Researcher: This site on an actinomycete ester cyclase mixes greasy and aromatic side chains with acidic groups and exposed loop backbone. How does a nanobody cover the hydrophobic parts while giving the polar ones partners?

Target sequence: MLATQIHQRQWKAVEKYDWEDMRSLYHPDYIYTDNTGTQFPETDTPVAVMRHLHTAFPDVRFSYQDFHSGKADTVSVVEVVCRGTHLGPLGDIPPTGRTVVSHACHVIEVRDRLIYRERDYFDTLSILRQIGAASGR

Starting nanobody: EVQLVESGGGLVQPGGSLTLSCAASGFTVRNADRAWYRQAPGKKRELVAGVLRNGDTYYMDSVKGRFTISRDNAKNSVYLQMNSLRAEDTAVYYCAASFGAFFTKGYWGQGTLVTVSS

Modeller: We can compare candidates, each made by swapping nanobody residues in the best design so far. Every structure and every change in binding here is computed, not measured.

Researcher: Say what leucine in place of Tyr59, tyrosine in place of Gly100 and proline in place of Phe103 do to the interaction.

Modeller: They are predicted to loosen it greatly. Originally, Phe103 in the CDR3 loop rests against target Leu90, Thr124 and Leu128, while Tyr59 in CDR2 shares a backbone hydrogen bond with target Ala134. Proline may sacrifice hydrophobic cover, but this candidate has no reliable pose to inspect.

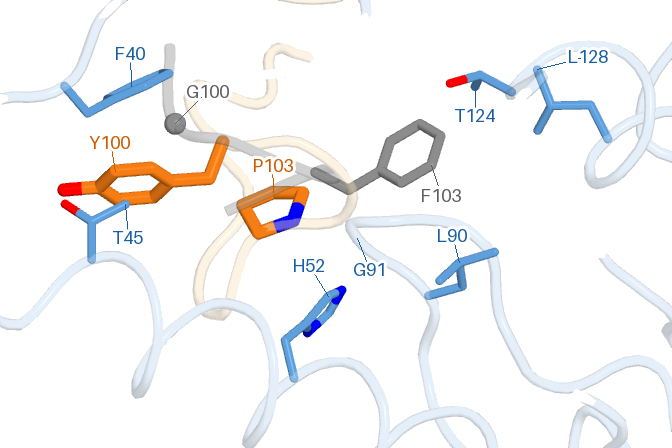
Proline in place of Phe103 and tyrosine in place of Gly100, with old side chains gray, new ones orange, and target residues, including Phe40, Leu90 and Leu128, blue. Each close-up shows one of several predicted models, with close polar atoms joined by dashes; the text follows the consensus of the predictions, so the two can differ.

Researcher: In what direction, if any, would leucine in place of Asp56 and valine in place of Tyr58 move binding?

Modeller: Sharply downward, by prediction. Both original CDR2 residues touch target Leu125, and Tyr58 also reaches target Leu128 and Ala133. Valine may be too short to span that patch, though the new contacts are uncertain.

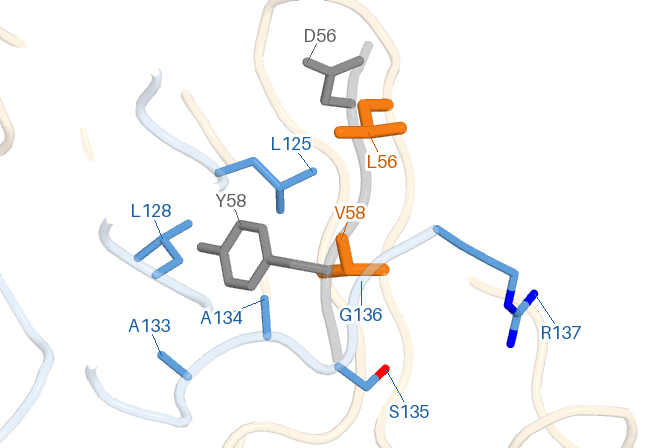
Valine in place of Tyr58 and leucine in place of Asp56, with target Leu125, Leu128 and Ala133.

Researcher: With leucine in place of both Phe99 and Phe102, would the nanobody lose grip?

Modeller: Yes, its modelled grip loosens greatly. In CDR3, Phe99 only grazes target Phe40, whereas Phe102 nestles among target Val49, Leu53, Leu90, Phe122 and Ile127. Neither leucine can be placed reliably, so the cause stays open.

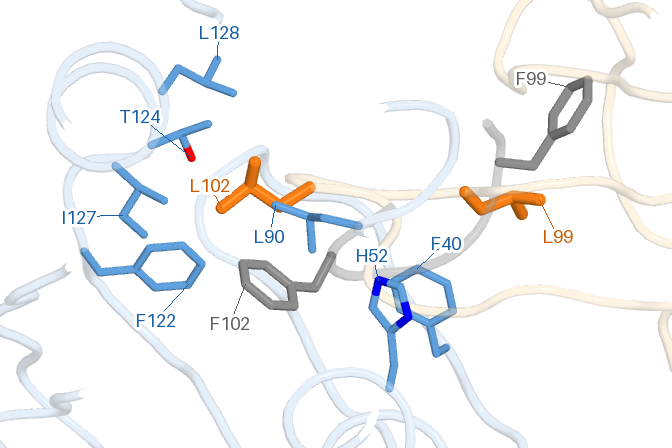
Leucines in place of Phe99 and Phe102, with target Phe40, Leu90 and Phe122.

Researcher: Does leucine in place of Phe102, with glutamate in place of Lys105, cost affinity?

Modeller: Yes, much predicted affinity is lost. Lys105 forms a salt bridge with target Glu42, so reversing its charge could bring repulsion. Without a dependable pose, that remains an inference.

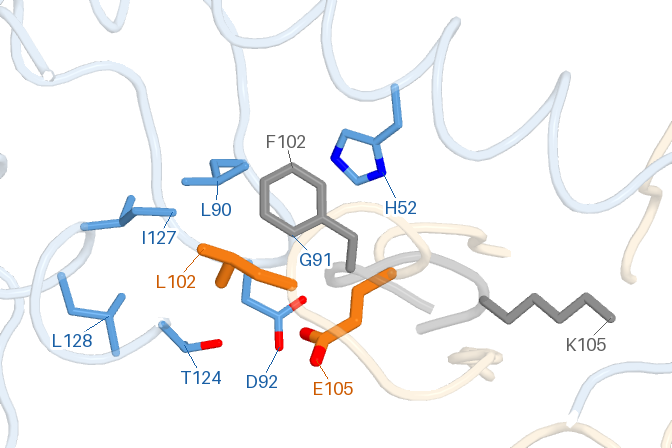
Leucine in place of Phe102 and glutamate in place of Lys105, with target His52, Leu90 and Asp92.

Researcher: Is threonine in place of Asp56, with glycine in place of Phe102, a gain or a loss?

Modeller: A large predicted loss. Asp56 ordinarily touches target Leu125. Glycine leaves no side chain for the hydrophobic pocket around the binder's Phe102 and may make CDR3 floppier, but no clear arrangement emerges.

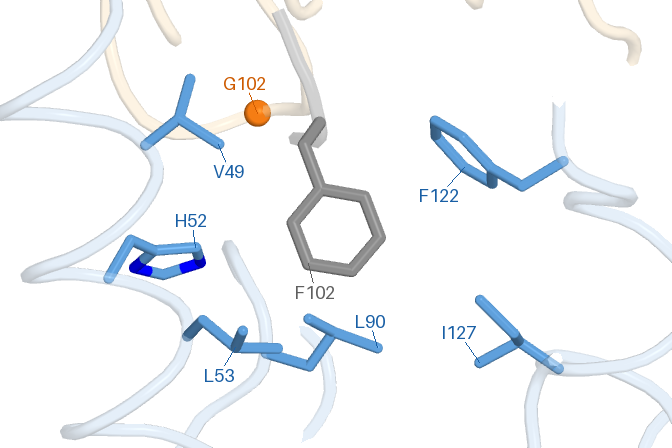
Glycine in place of Phe102, overlaid on the earlier pose, with target Val49, Leu53 and Phe122.

Researcher: What do histidine in place of Leu52, methionine in place of Phe99 and histidine in place of Phe103 do?

Modeller: They greatly loosen the modelled interaction. The binder's Leu52 and Phe103 both meet target Thr124, on a leucine-rich helix. Polar histidines may suit that surface poorly, although their placement is unresolved.

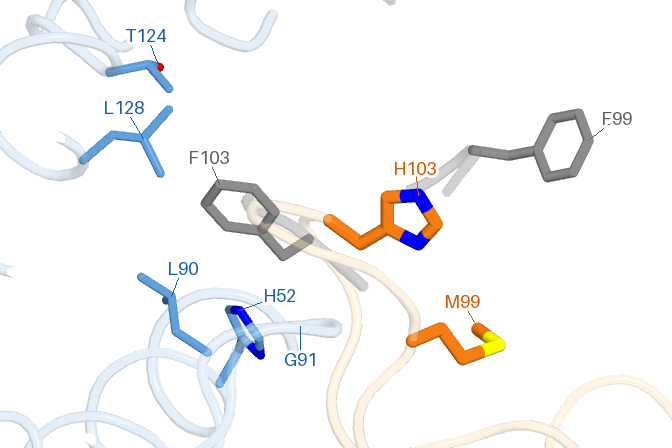
Histidine in place of Phe103 and methionine in place of Phe99, with target Leu90, Thr124 and Leu128.

Researcher: Which way would threonine in place of Arg53 and tryptophan in place of Thr104 move binding?

Modeller: Far downward, the prediction says. Arg53 lies against target Thr36, and Thr104 against target His52. One swap shortens reach and the other adds bulk. Either could spoil the fit, and no trustworthy pose distinguishes them.

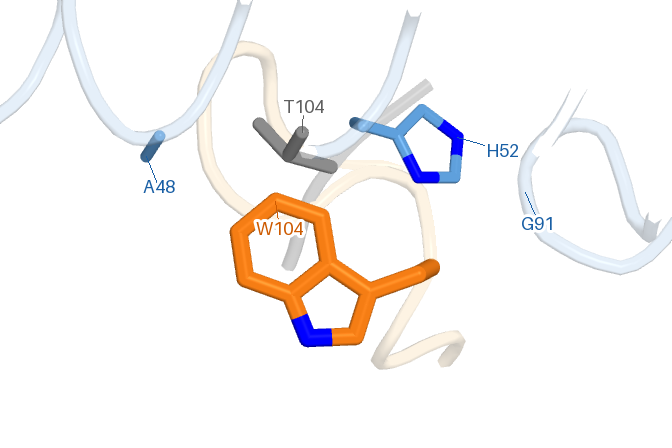
Tryptophan in place of Thr104, overlaid on the earlier pose, with target Ala48, His52 and Gly91.

Researcher: Would grip slip with serine in place of Arg30, leucine in place of Phe102 and asparagine in place of Gly106?

Modeller: No, it is predicted to tighten, making this the best design so far. Position 30, in CDR1, makes no lasting contact either way. Leu102 keeps only target Phe122 of the old pocket contacts, but its backbone hydrogen-bonds to target His52. Unlike glycine, Asn106 hydrogen-bonds to target Asp92, a natural partner for an amide.

Elsewhere, Arg53 bonds to target Thr38 and Phe103 reaches target Ile93, while Ala101 packs less and Lys105 loses its salt bridge. Leu102 also appears in two losing candidates, so its companions seem to matter, but no swap earns sole credit. All three carry forward.

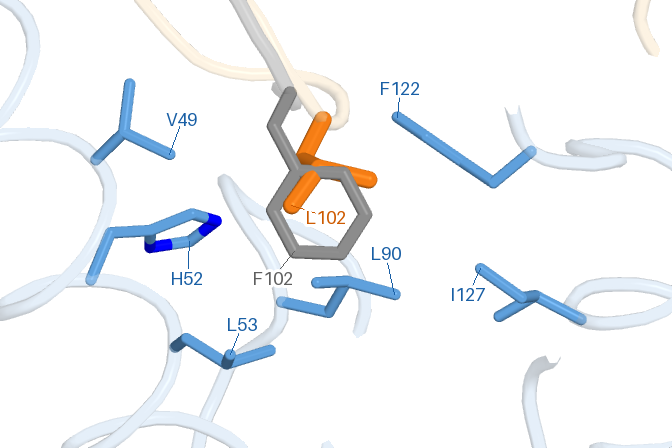
Leucine in place of Phe102, with target Val49, His52 and Phe122.

Researcher: Is affinity lost with tryptophan in place of Tyr58 and arginine in place of Phe99?

Modeller: Yes, computed affinity falls steeply. Trp58 trades target Ala133 for Leu125, and Arg99 gains hydrogen bonds plus a salt bridge with target Glu42. However, the pose shifts, and Tyr59 loses its backbone bond to target Ala134. The new contacts apparently cannot repay the disturbance.

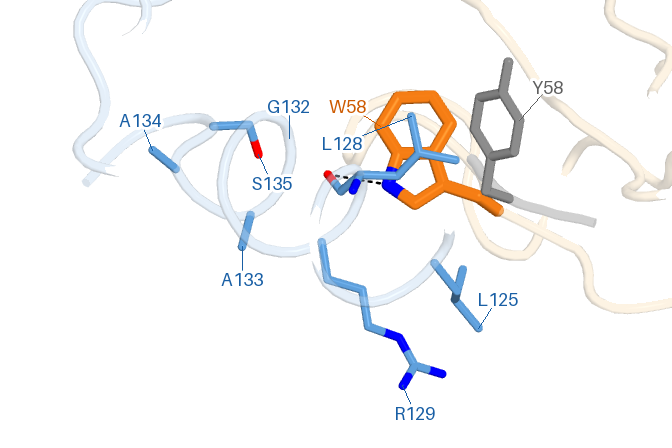
Tryptophan in place of Tyr58, with target Leu125, Leu128 and Ala133.

Researcher: Gain or loss for glutamate in place of Asp56, valine in place of Leu102 and histidine in place of Asn106?

Modeller: A heavy loss, as modelled. In the best design so far, these positions form a salt bridge with target Arg137 and hydrogen bonds with target His52 and Asp92, respectively. Altered shapes may misalign those links, but the new geometry is uncertain.

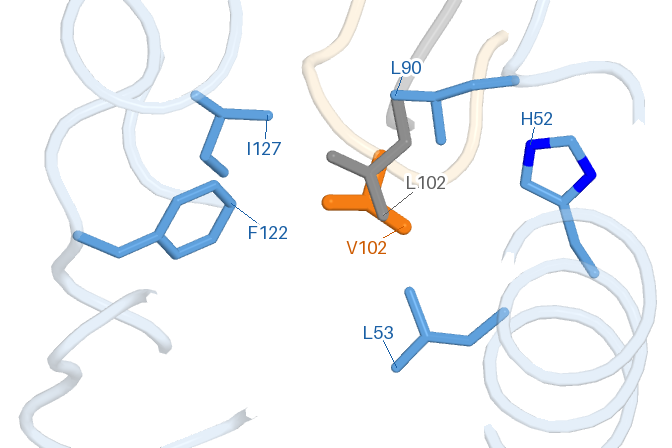
Valine in place of Leu102, with target His52, Leu90 and Phe122.

Researcher: Say what arginine in place of Tyr59, alanine in place of Gly100 and histidine in place of Leu102 do.

Modeller: They loosen the predicted interaction. Arg59 keeps the backbone bond to target Ala134 but loses contact with target Gly136. Ala100 settles against target Phe40, and His102 exchanges the bond to target His52 for one to target Tyr32. The binder's Tyr37 and Leu52 also lose hydrophobic contacts, which may outweigh the additions.

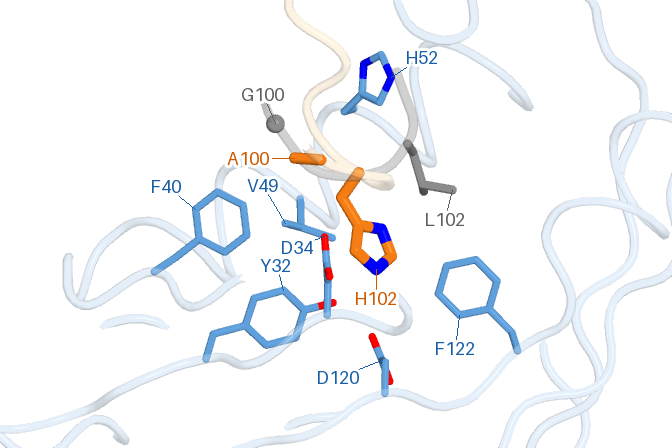
Histidine in place of Leu102 and alanine in place of Gly100, with target Tyr32, Phe40 and His52.

Researcher: Where would binding go with tyrosine in place of Phe99, aspartate in place of Leu102 and tryptophan in place of Phe103?

Modeller: Steeply downward, by prediction. Leu102 touches target Phe122, where burying a charge could be costly, and tryptophan may crowd the space Phe103 occupies between target Leu90 and Leu128. No firm pose confirms either idea.

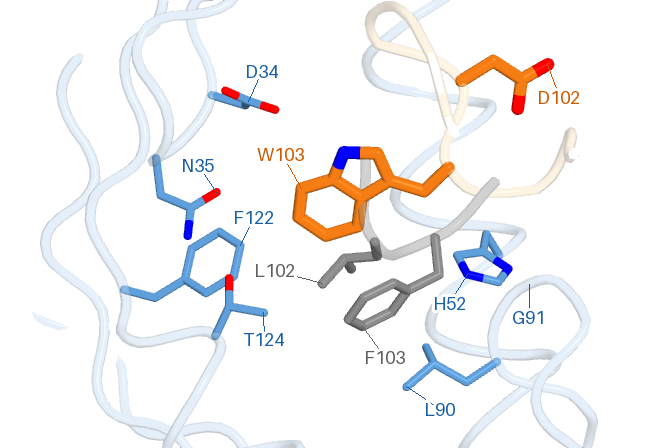
Tryptophan in place of Phe103 and aspartate in place of Leu102, overlaid on the earlier pose, with target His52, Leu90 and Phe122.

Researcher: Would glutamine in place of Asp56 and tyrosine in place of Phe99 cost grip?

Modeller: Yes, a much looser grip is expected. Glutamine removes the charge that pairs with target Arg137, while tyrosine adds a hydroxyl near target Phe40. Neither can be positioned reliably, and either might be responsible.

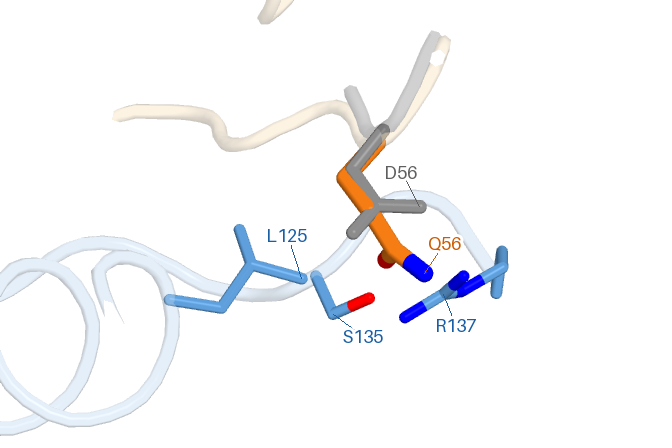
Glutamine in place of Asp56, overlaid on the earlier pose, with target Leu125, Ser135 and Arg137.

Researcher: Does the candidate with asparagine in place of Arg53 and leucine in place of Thr57 lose affinity?

Modeller: Yes, predicted affinity drops sharply. Arg53 hydrogen-bonds to target Thr38, which the shorter asparagine may not reach. Thr57 bonds to target Gly136 through backbone, which leucine could in principle preserve, but the new complex is unresolved.

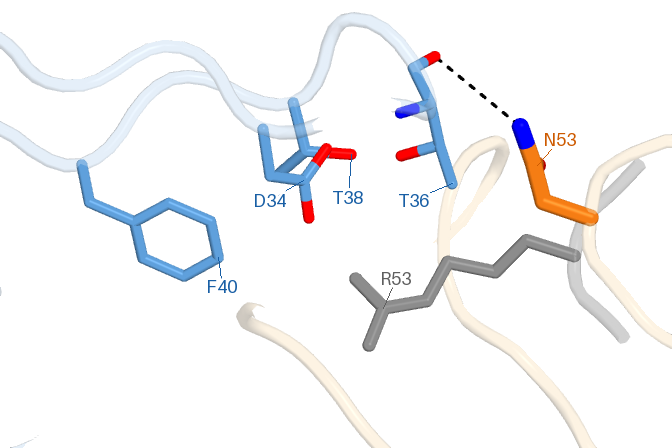
Asparagine in place of Arg53, with target Asp34, Thr36 and Thr38.

Researcher: Is leucine in place of Phe99, with proline in place of Ala101, a gain or a loss?

Modeller: A predicted gain, and both swaps join the best design so far. Leu99 skims target Phe40, as phenylalanine does. Where Ala101 only brushes its neighbours, Pro101 sits against target Tyr32, Phe40, Thr45 and Val49. Its ring plausibly fills that hollow and stiffens CDR3, though the swaps are not tested apart here. The gain comes despite lost contacts with target Thr38, Ile93 and Phe122.

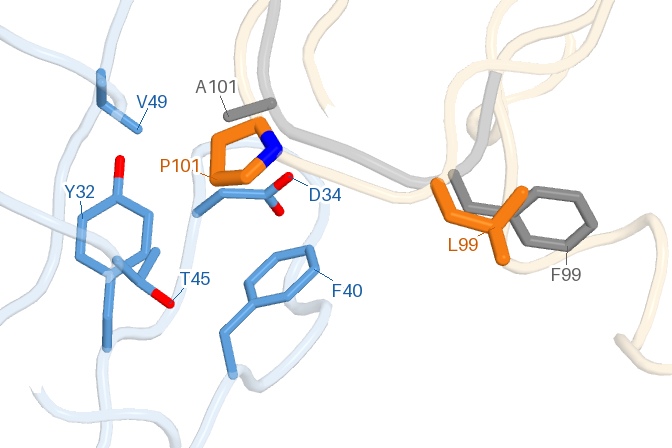
Proline in place of Ala101 and leucine in place of Phe99, with target Tyr32, Phe40, Thr45 and Val49.

Researcher: What do threonine in place of Phe103 and tyrosine in place of Asn106 do to the interaction?

Modeller: They loosen it severely in the prediction. Threonine probably cannot bridge target Leu90 and Leu128 as Phe103 does, and tyrosine may be too bulky where Asn106 meets target Asp92. Their own contacts remain unclear.

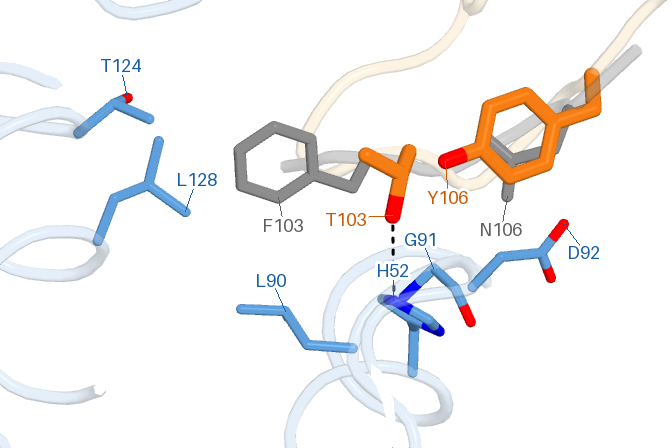
Threonine in place of Phe103 and tyrosine in place of Asn106, with target Leu90, Asp92 and Leu128.

Researcher: Which way, if any, would valine in place of Asn54, tryptophan in place of Tyr59 and asparagine in place of Leu102 move binding?

Modeller: Predicted binding stays about level, so these swaps are not kept. Val54 sits closer against target Thr36, Trp59 covers more of the target's tail, and Asn102 retains the backbone bond to target His52 while touching target Phe122. Meanwhile, Thr57 and Lys64 lose their hydrogen bonds to that tail, perhaps cancelling the benefit.

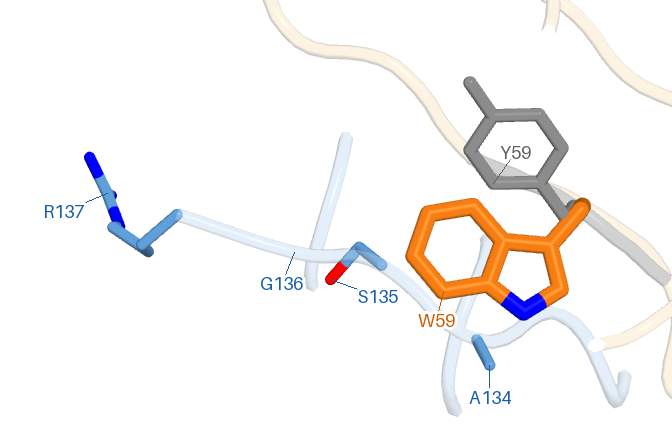
Tryptophan in place of Tyr59, with target Ala134, Ser135 and Gly136.

Researcher: Would grip loosen with serine in place of Asn31, phenylalanine in place of Leu52 and asparagine in place of Lys105?

Modeller: Yes, the modelled grip weakens greatly. Position 31 has no steady contact either way, and Asn105 gives up a faint touch on target Glu42. Phe52 trades target Leu128 for Leu125, while the binder's Asp56, Tyr58 and Met60 each lose a contact. The larger ring may unsettle CDR2.

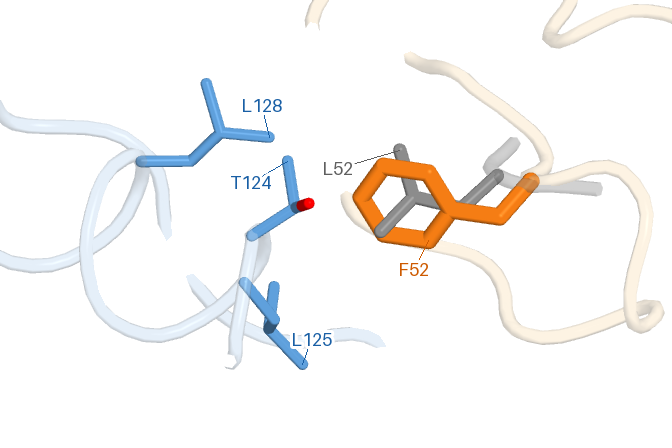
Phenylalanine in place of Leu52, with target Thr124, Leu125 and Leu128.

Researcher: Which design comes out best overall?

Modeller: The one carrying Ser30, Leu99, Pro101, Leu102 and Asn106. It is predicted to bind far better than the start, with a confidently modelled interface.

Its sequence: EVQLVESGGGLVQPGGSLTLSCAASGFTVSNADRAWYRQAPGKKRELVAGVLRNGDTYYMDSVKGRFTISRDNAKNSVYLQMNSLRAEDTAVYYCAASLGPLFTKNYWGQGTLVTVSS

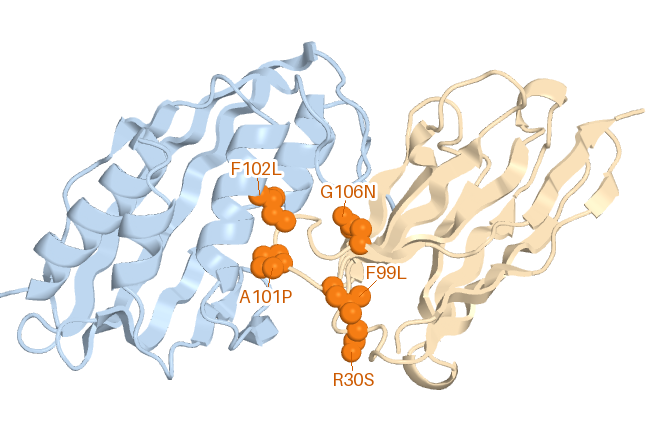
The final complex, with the target pale blue, the binder pale orange and side chains that differ from the start as orange spheres.

Researcher: What does this target want from a binder?

Modeller: In CDR3, the predictions favor a compact ring, Pro101, against target Tyr32 and Phe40, and a hydrophobic aromatic, Phe103, between target Leu90 and Leu128. Position 102 offers its backbone to target His52, with leucine or asparagine tolerated in suitable company. Asn106 and framework Tyr37 and Trp108 surround target Asp92.

In CDR2, they favor Leu52 and Tyr58 against the helix bearing target Leu128, Asp56 beside target Leu125, and positively charged Arg53 facing target Asp34. The backbones at binder positions 57 and 59 pair with the target's tail.

They disfavor candidates that replace Phe103, put glycine or aspartate at 102, or enlarge 52, 58 or 104, though each warning rests on combined swaps. Above all, they favor filling hollows while preserving the tail's backbone bonds, since extra contacts alone do not ensure better predicted binding.